Interviewer: The binder covers a mostly helical surface of the HTH-type transcriptional regulator SarZ, from Gammaproteobacteria, where hydrophobic side chains lie among polar and charged ones.

The target sequence is: MSETNEETMLRLDNQVCFALYSATNAMVRAYRPMLKALDLTYPQYLAMLVFWQQDEISVKVLGEQLHLDSGTLTPLLKRLELKGLIRRDRSKEDERARILCLTDVGLALKDQAKDIPINMFCQAGLPKEELLMMKASCEALLDNLKN

The starting minibinder, 93 residues long, is: SVDVSKFSKAERKAYLKELYARLDDAFMQFFYDMATGRTGATGPAAKAKLLYEAEDTAWNLLMLLDEAEYGLEEDGDDEYFEENIAHAQEKLN

Predicted complex (target, then binder):
């Protein structure tokens, strides 16, 4: 008995989401040994990637970019501050607002992190073009589900 | 919620493994509920919103558990482990 088109579509959706969830778990695990040399976790590394591209951002903006809520961000930001990689400062626009700023130590860590994307590409075993297409597809899916 | 402050290191590792398994089970149960129409969501927009919320929750939980695991491996950081576990317990409820 063949499945209806509707039943097939529901099964494909579940398989895609499960595949993404499983691949995410595997990627976080694969990053761990590479990030240990920098004393970073994967979510801390993601936060640093944002800071290296965009200094002086709010916790809200960071959370929006990483898709992490305040409950998840609070402990990791305290950890990054304790490590001396970031500091809190006052917004020039609103002195009561706090912004997150990269320290000199945090900025210097960027050089040590340069090899991580290269090593991850090698470990993934996929051509760069396929990884970029996967990124674009995931971004499109996220945008569609959000709206 | 479980009070982990008096757990041994071995008990903390076992509990963390249990939380990873609970995350996996909850995400699989959500998939099953979506596929069988048990969420109560009607129409494509409502289903997309539930899926987005489920993915968002799973992403945050995974990051919290990864942070908690770091606290165990970074010898003696019980407070960091406990803080991340408390947030993870809140999201699992």

How are its variants judged?

Designer: Every structure and outcome here is computed, with nothing measured in an assay. Each round makes swaps in the incumbent, the best binder so far, and is compared with it.

Interviewer: What happens with W59T and N60Y, in helix 2?

Designer: The modelled interface deteriorates sharply. Binder Trp59 lies against target Thr24, Tyr42, Leu46, His67 and Leu68, while binder Asn60 hydrogen-bonds to the target's Thr72 and loop backbone. The variant cannot be placed reliably, so its contacts are unknown. Losing the large ring is a plausible cause, though tyrosine may also fit poorly.

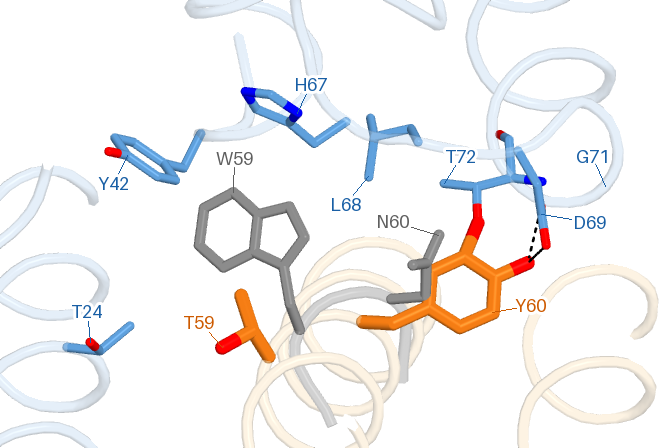
W59T and N60Y, with old side chains gray, new ones orange and target residues blue, including Tyr42, His67, Leu68 and Thr72. Only one of the repeated predictions is pictured each time, with dashes for its possible hydrogen bonds; only those that persist from model to model count as bonds in the text.

Interviewer: And N60Q with Y70H?

Designer: That pair ranks worse. Binder Gln60 keeps the asparagine's contacts. Binder His70 still touches target Thr41 but lacks the tyrosine's hydrogen bonds to target Asp39 and Lys83, making the shorter ring the likelier problem.

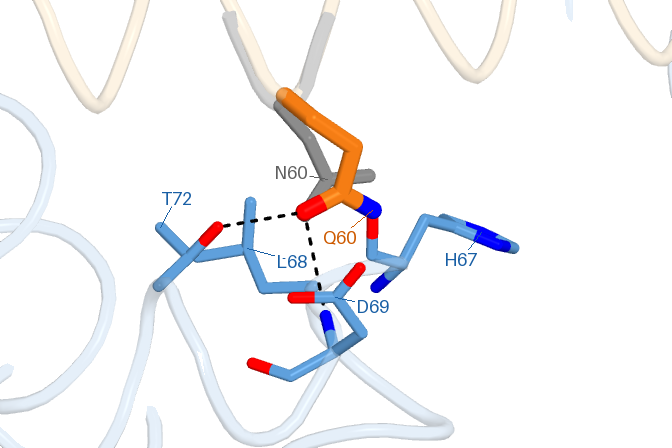
N60Q beside target His67, Leu68, Asp69 and Thr72.

Interviewer: How about Y20A in helix 1 and D77S in a loop?

Designer: They are predicted to be very harmful. Binder Tyr20 only grazes target Arg32, binder Asp77 forms a salt bridge with target Arg79, and neither replacement holds a contact. Those losses hardly explain so large a drop; perhaps the tyrosine also supports the binder's fold.

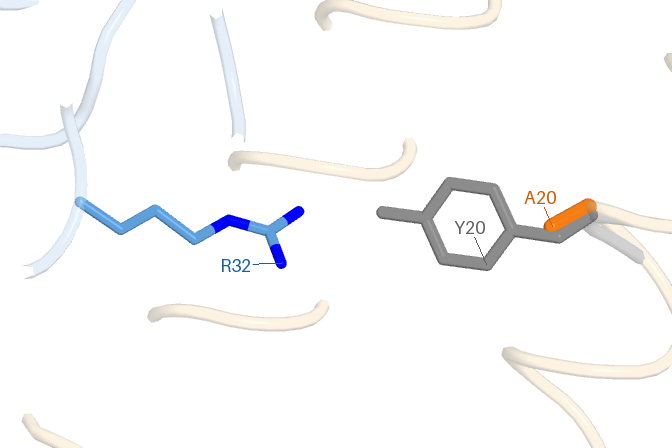
Y20A near target Arg32.

Interviewer: What do L51F and D77E do?

Designer: The ranking is essentially unchanged, so the starting design stays. Binder Phe51 meets target Cys17 and Leu145 as leucine does. Binder Glu77 loses the bridge to target Arg79, but binder Glu67 picks it up, which may compensate.

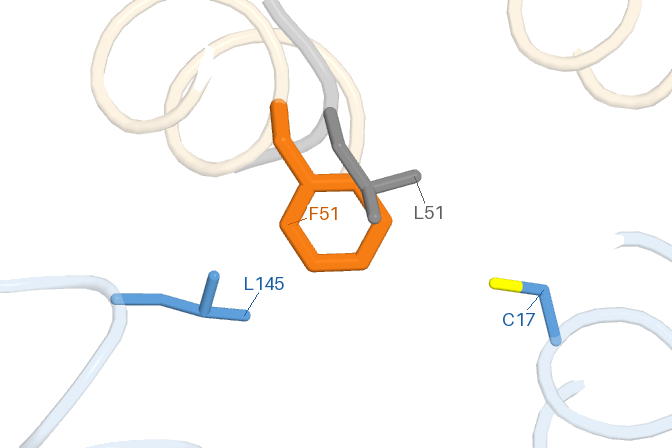
L51F with target Cys17 and Leu145.

Interviewer: What about E55F and D66E, both in helix 2?

Designer: The modelled interface improves, and this becomes the incumbent. Binder Glu55 hardly reaches target Cys17, whereas Phe55 rests against both Cys17 and Leu20 of the target. Binder Glu66 retains the aspartate's contacts with target Val28, Pro43 and Arg32. Replacing a charge with a ring beside a nonpolar patch is the likelier benefit, though neither swap is tested alone.

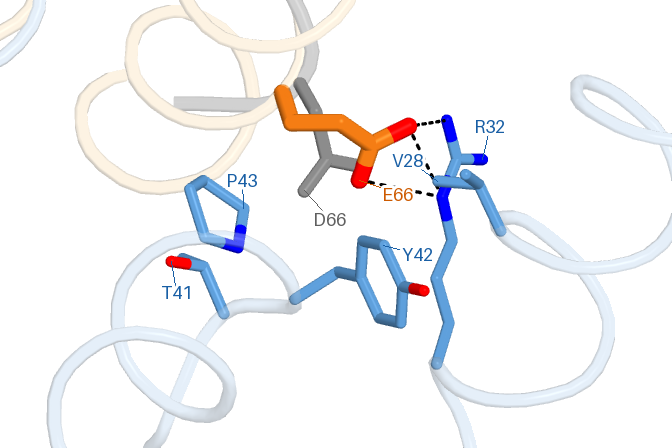
D66E among target Val28, Arg32 and Pro43.

Interviewer: How do F27A and H87F fare?

Designer: They are predicted to be harmless, with no gain to carry forward. Binder Ala27 still touches target Tyr21, and binder Phe31 gains contact with target Phe18 and Tyr21, possibly covering for the missing ring. In helix 3, binder Phe87 lies on target Gly71 and Pro75 just as histidine does.

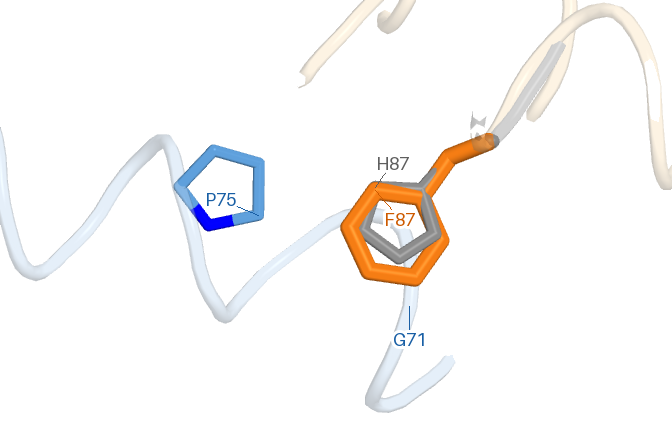
H87F beside target Gly71 and Pro75.

Interviewer: And A35D together with E67H?

Designer: This round is computed to be strongly unfavorable. Binder His67 keeps some packing but loses the glutamate's hydrogen bonds to target Thr41 and Gln44. Binder residue 35 goes from brushing target Leu10 to hydrogen-bonding with target Asn14. The cost could come from the lost bonds, the new charge on helix 1, or both.

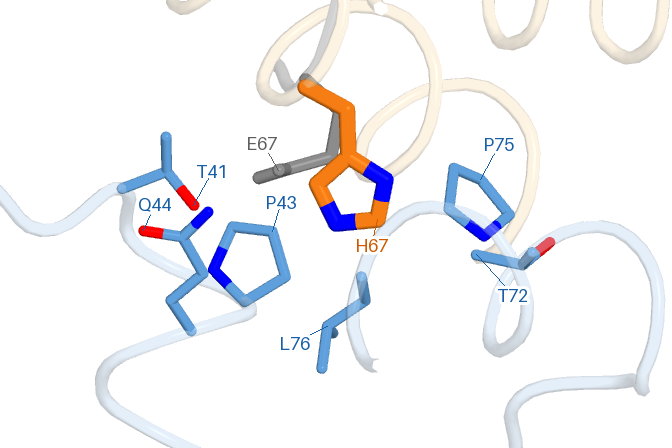
E67H with target Thr41, Pro43, Gln44, Thr72 and Leu76.

Interviewer: What follows from F27Y and E67D?

Designer: The variant ranks about level and is not kept. The shorter binder Asp67 holds its bond to target Thr41 but lets go of target Gln44 and Leu76. Binder Tyr27 stays against target Tyr21 and adds a hydrogen bond to the backbone of target Cys17, so gain and loss may cancel.

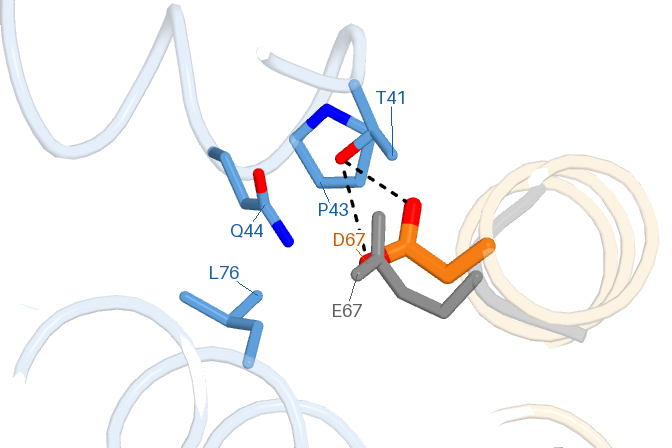
E67D near target Thr41, Pro43, Gln44 and Leu76.

Interviewer: How does Y52S with E83G compare?

Designer: It is predicted to destabilize the complex. Binder Tyr52 covers target Leu142, Leu145 and Lys146, a patch that serine scarcely reaches. Binder Gly83 gives up the glutamate's contact with target Pro75 and its bridge to target Lys78. Either loss could matter, and glycine may also loosen helix 3.

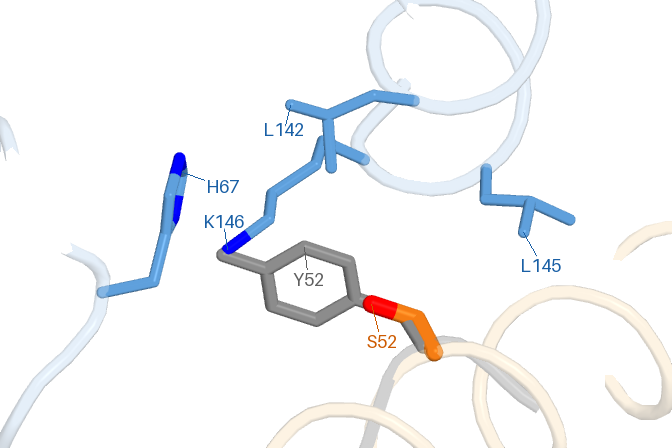
Y52S with target Leu142, Leu145 and Lys146.

Interviewer: What about N60H and K91F?

Designer: The modelled interface holds steady, and the incumbent stands. Binder His60 keeps the backbone bond to target Asp69 but not the bonds to target His67 and Thr72. Binder Phe91 cannot form the lysine's salt bridge with target Asp69, although binder His87 now hydrogen-bonds there, perhaps making up the difference.

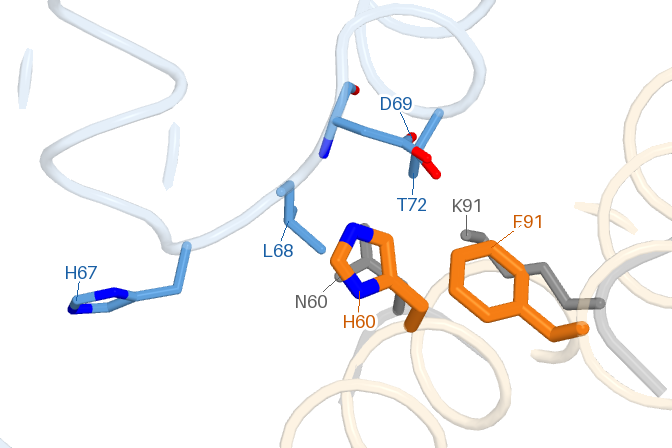
N60H and K91F around target His67, Leu68, Asp69 and Thr72.

Interviewer: And M28K with A58M?

Designer: Their effect is computed to be neutral, so neither is retained. Binder Lys28 leans on target Phe18 as methionine does, presumably through its hydrocarbon stem. Binder Met58 settles against target Tyr21, which alanine only skims, yet the added contact brings no net gain.

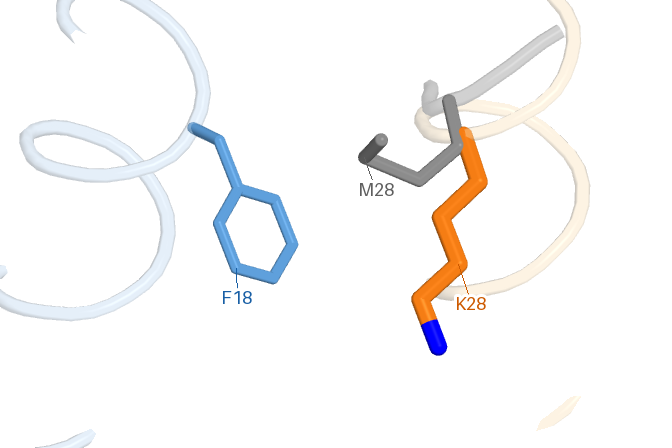
M28K beside target Phe18.

Interviewer: What happens with E69Q and D77T?

Designer: The modelled interface deteriorates. Binder Glu69 and Asp77 form salt bridges with target Arg32 and Arg79 respectively, and their neutral replacements make only faint contact. Lost charge pairing is a reasonable explanation, though the D77E variant gives up the bridge from position 77 without a net penalty.

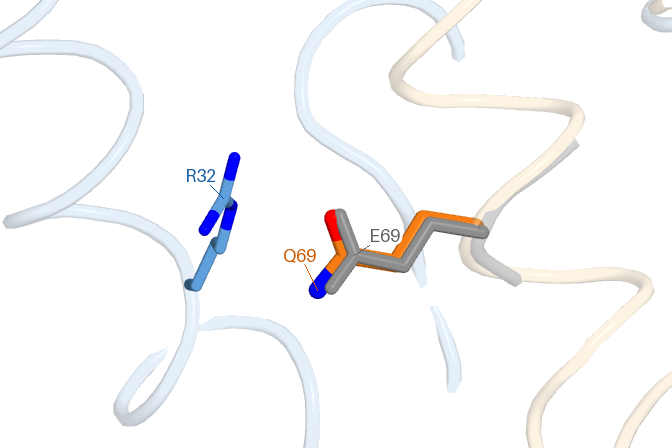
E69Q near target Arg32.

Interviewer: How do D56A and E66R come out?

Designer: They are predicted to be harmless, leaving the incumbent in place. Binder Ala56 loses only a glancing contact with target His67. Binder Arg66 touches target Thr41 and Pro43 but replaces the bridge to target Arg32 with neighboring positive charges. The contacts don't explain why that is tolerated.

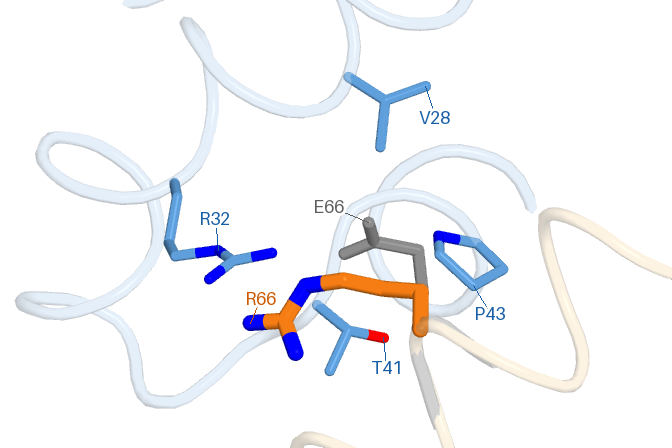
E66R among target Val28, Arg32, Thr41 and Pro43.

Interviewer: What if M28I accompanies N60H?

Designer: That ranks about the same and is set aside. Binder Ile28 preserves the contact with target Phe18. Binder His60 again bonds to the backbone of target Asp69 and lies against target Leu68 and Thr72, which may offset the asparagine's lost hydrogen bonds.

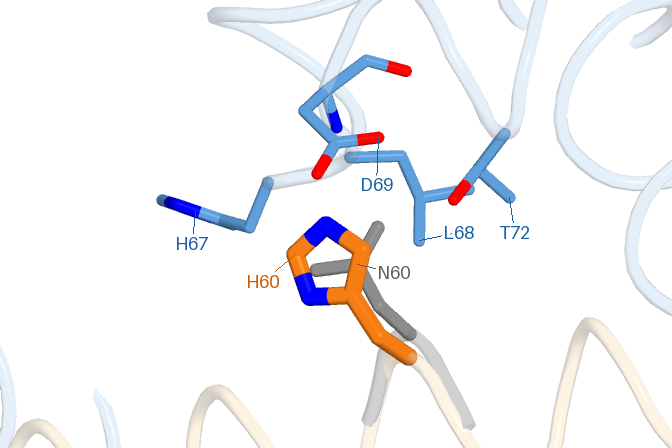
N60H with target His67, Leu68, Asp69 and Thr72.

Interviewer: And F27L with D56P?

Designer: The pair is computed to be unfavorable. Binder Leu27 still meets target Tyr21, while Pro56 loses only a marginal contact. However, binder Leu51, Phe55 and Trp59 lose touch with target Leu145, Leu20 and Tyr42 respectively. Since alanine is tolerated at both swapped positions, the likely cause is proline distorting helix 2.

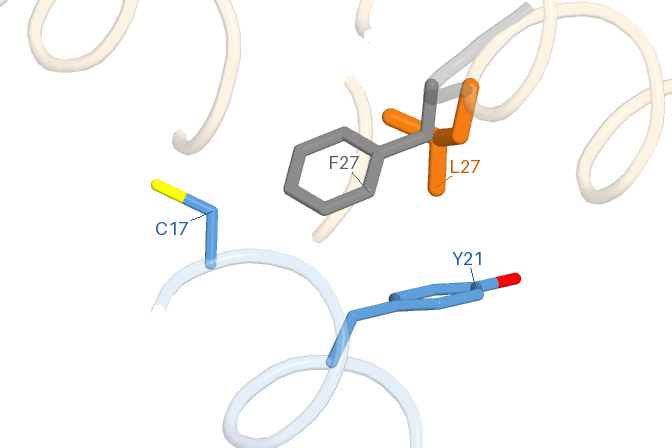
F27L beside target Cys17 and Tyr21.

Interviewer: What do L64F and E83L do?

Designer: They are predicted to destabilize the complex severely. Binder Leu64 rests on target Thr72; phenylalanine extends onto target Gly71 too, and binder His87 loses its contact there. Binder Leu83 stays on target Pro75 but cannot pair with target Lys78. Crowding and lost charge may both contribute.

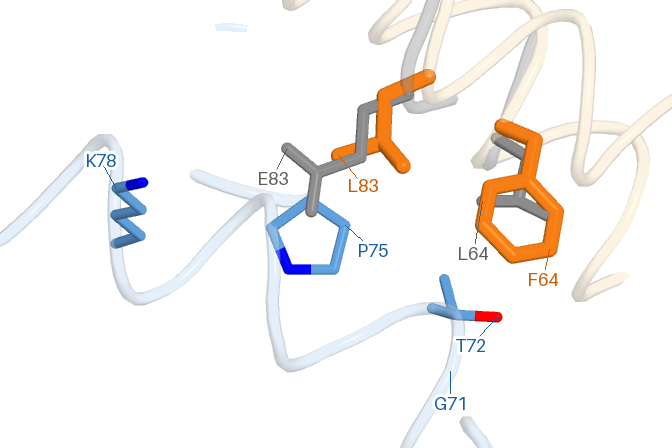
L64F and E83L with target Gly71, Thr72, Pro75 and Lys78.

Interviewer: How about F31L and D75T?

Designer: This variant ranks better and takes over as the incumbent. Binder Leu31 touches target Cys17 and Phe18, where the previous incumbent's phenylalanine touches only Cys17. At the end of helix 2, binder Thr75 lies against target Arg79, whereas aspartate has no lasting contact. Binder Glu74 also trades an awkward approach to target Asp39 for a salt bridge with target Lys36. Any of these could help, so the credit stays with the pair.

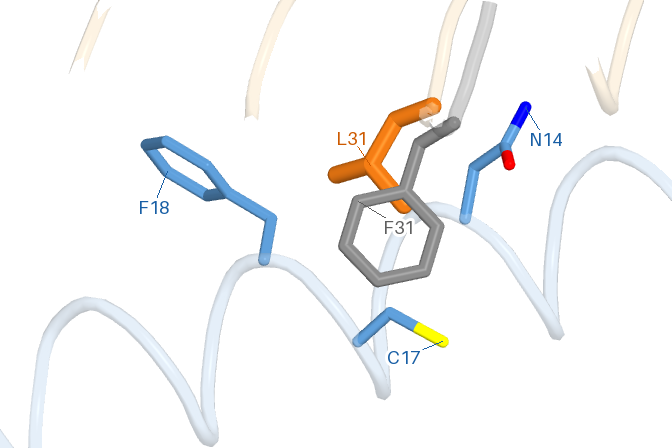
F31L near target Asn14, Cys17 and Phe18.

Interviewer: What comes of E67D with Y70N?

Designer: The modelled interface deteriorates greatly. Binder Asp67 keeps the hydrogen bonds to target Thr41 and Gln44. Binder Asn70 loses everything tyrosine supplies: bonds to target Asp39 and Lys83, and packing against target Asp39, Thr41 and Arg79. Because E67D is tolerated alongside F27Y, suspicion falls mainly on Y70N.

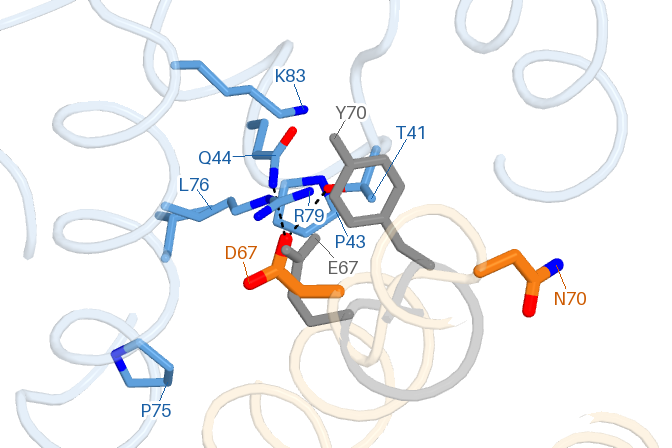
E67D and Y70N among target Thr41, Gln44, Arg79 and Lys83.

Interviewer: And L31V with E66T?

Designer: They are computed to make little difference and are not adopted. Binder Val31 touches target Asn14 instead of Cys17 and Phe18. Binder Thr66 keeps target Pro43 but loses target Val28 and the bridge to Arg32. As with E66R, that bridge appears dispensable.

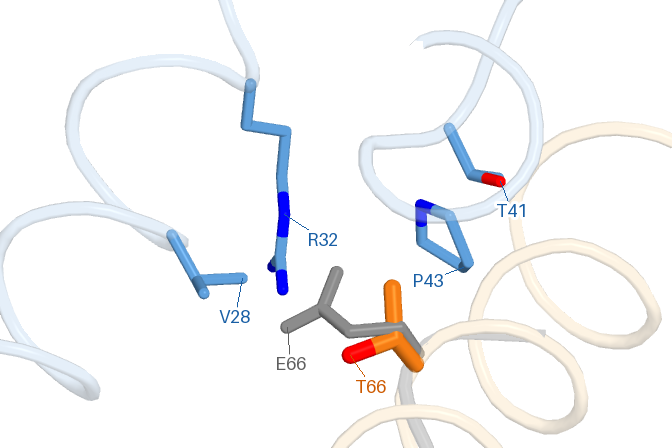
E66T beside target Val28, Arg32, Thr41 and Pro43.

Interviewer: Which design ranks best overall?

Designer: The one carrying F31L, E55F, D66E and D75T. It ranks far better than the start, and its interface is predicted with confidence.

Its sequence is: SVDVSKFSKAERKAYLKELYARLDDAFMQFLYDMATGRTGATGPAAKAKLLYEAFDTAWNLLMLLEEAEYGLEETGDDEYFEENIAHAQEKLN

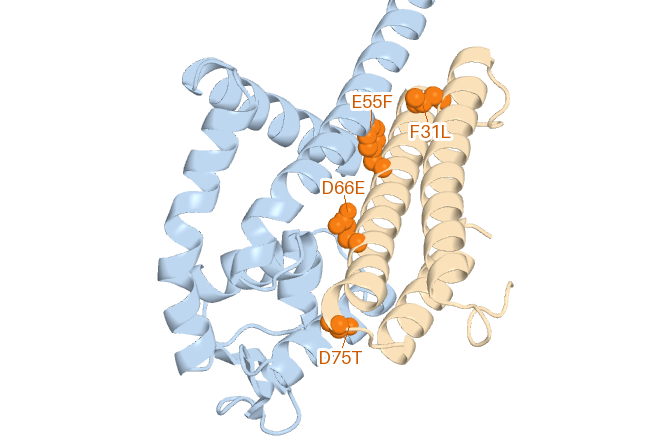
The whole final complex, with the target pale blue, the binder pale orange and side chains that differ from the start as orange spheres.

Interviewer: What does this target want from a binder?

Designer: The predictions favor an interface carried by helix 2, though paired swaps make each position's role an inference. They favor aromatic side chains on the target's nonpolar patches: binder Trp59 against target Tyr42, Leu46 and Leu68, binder Phe55 against target Cys17 and Leu20, and binder Tyr52 against target Leu142 and Leu145. On helix 1, binder Leu31 suits target Cys17 and Phe18.

Where the surface turns polar, they favor binder Tyr70 reaching target Asp39 and Lys83, an acid at binder position 67 for target Thr41 and Gln44, and probably binder Glu69 for target Arg32. Binder Thr75 and Asp77 sit well beside target Arg79, and binder Tyr20 seems worth keeping. Binder positions 27, 28 and 66 accept varied side chains, and position 60 accepts histidine as well as asparagine.

The predictions argue against shrinking the binder's aromatics at 20, 52, 59 or 70, putting proline inside helix 2, combining extra bulk at 64 with loss of the acid at 83, and neutralizing 69 and 77 together.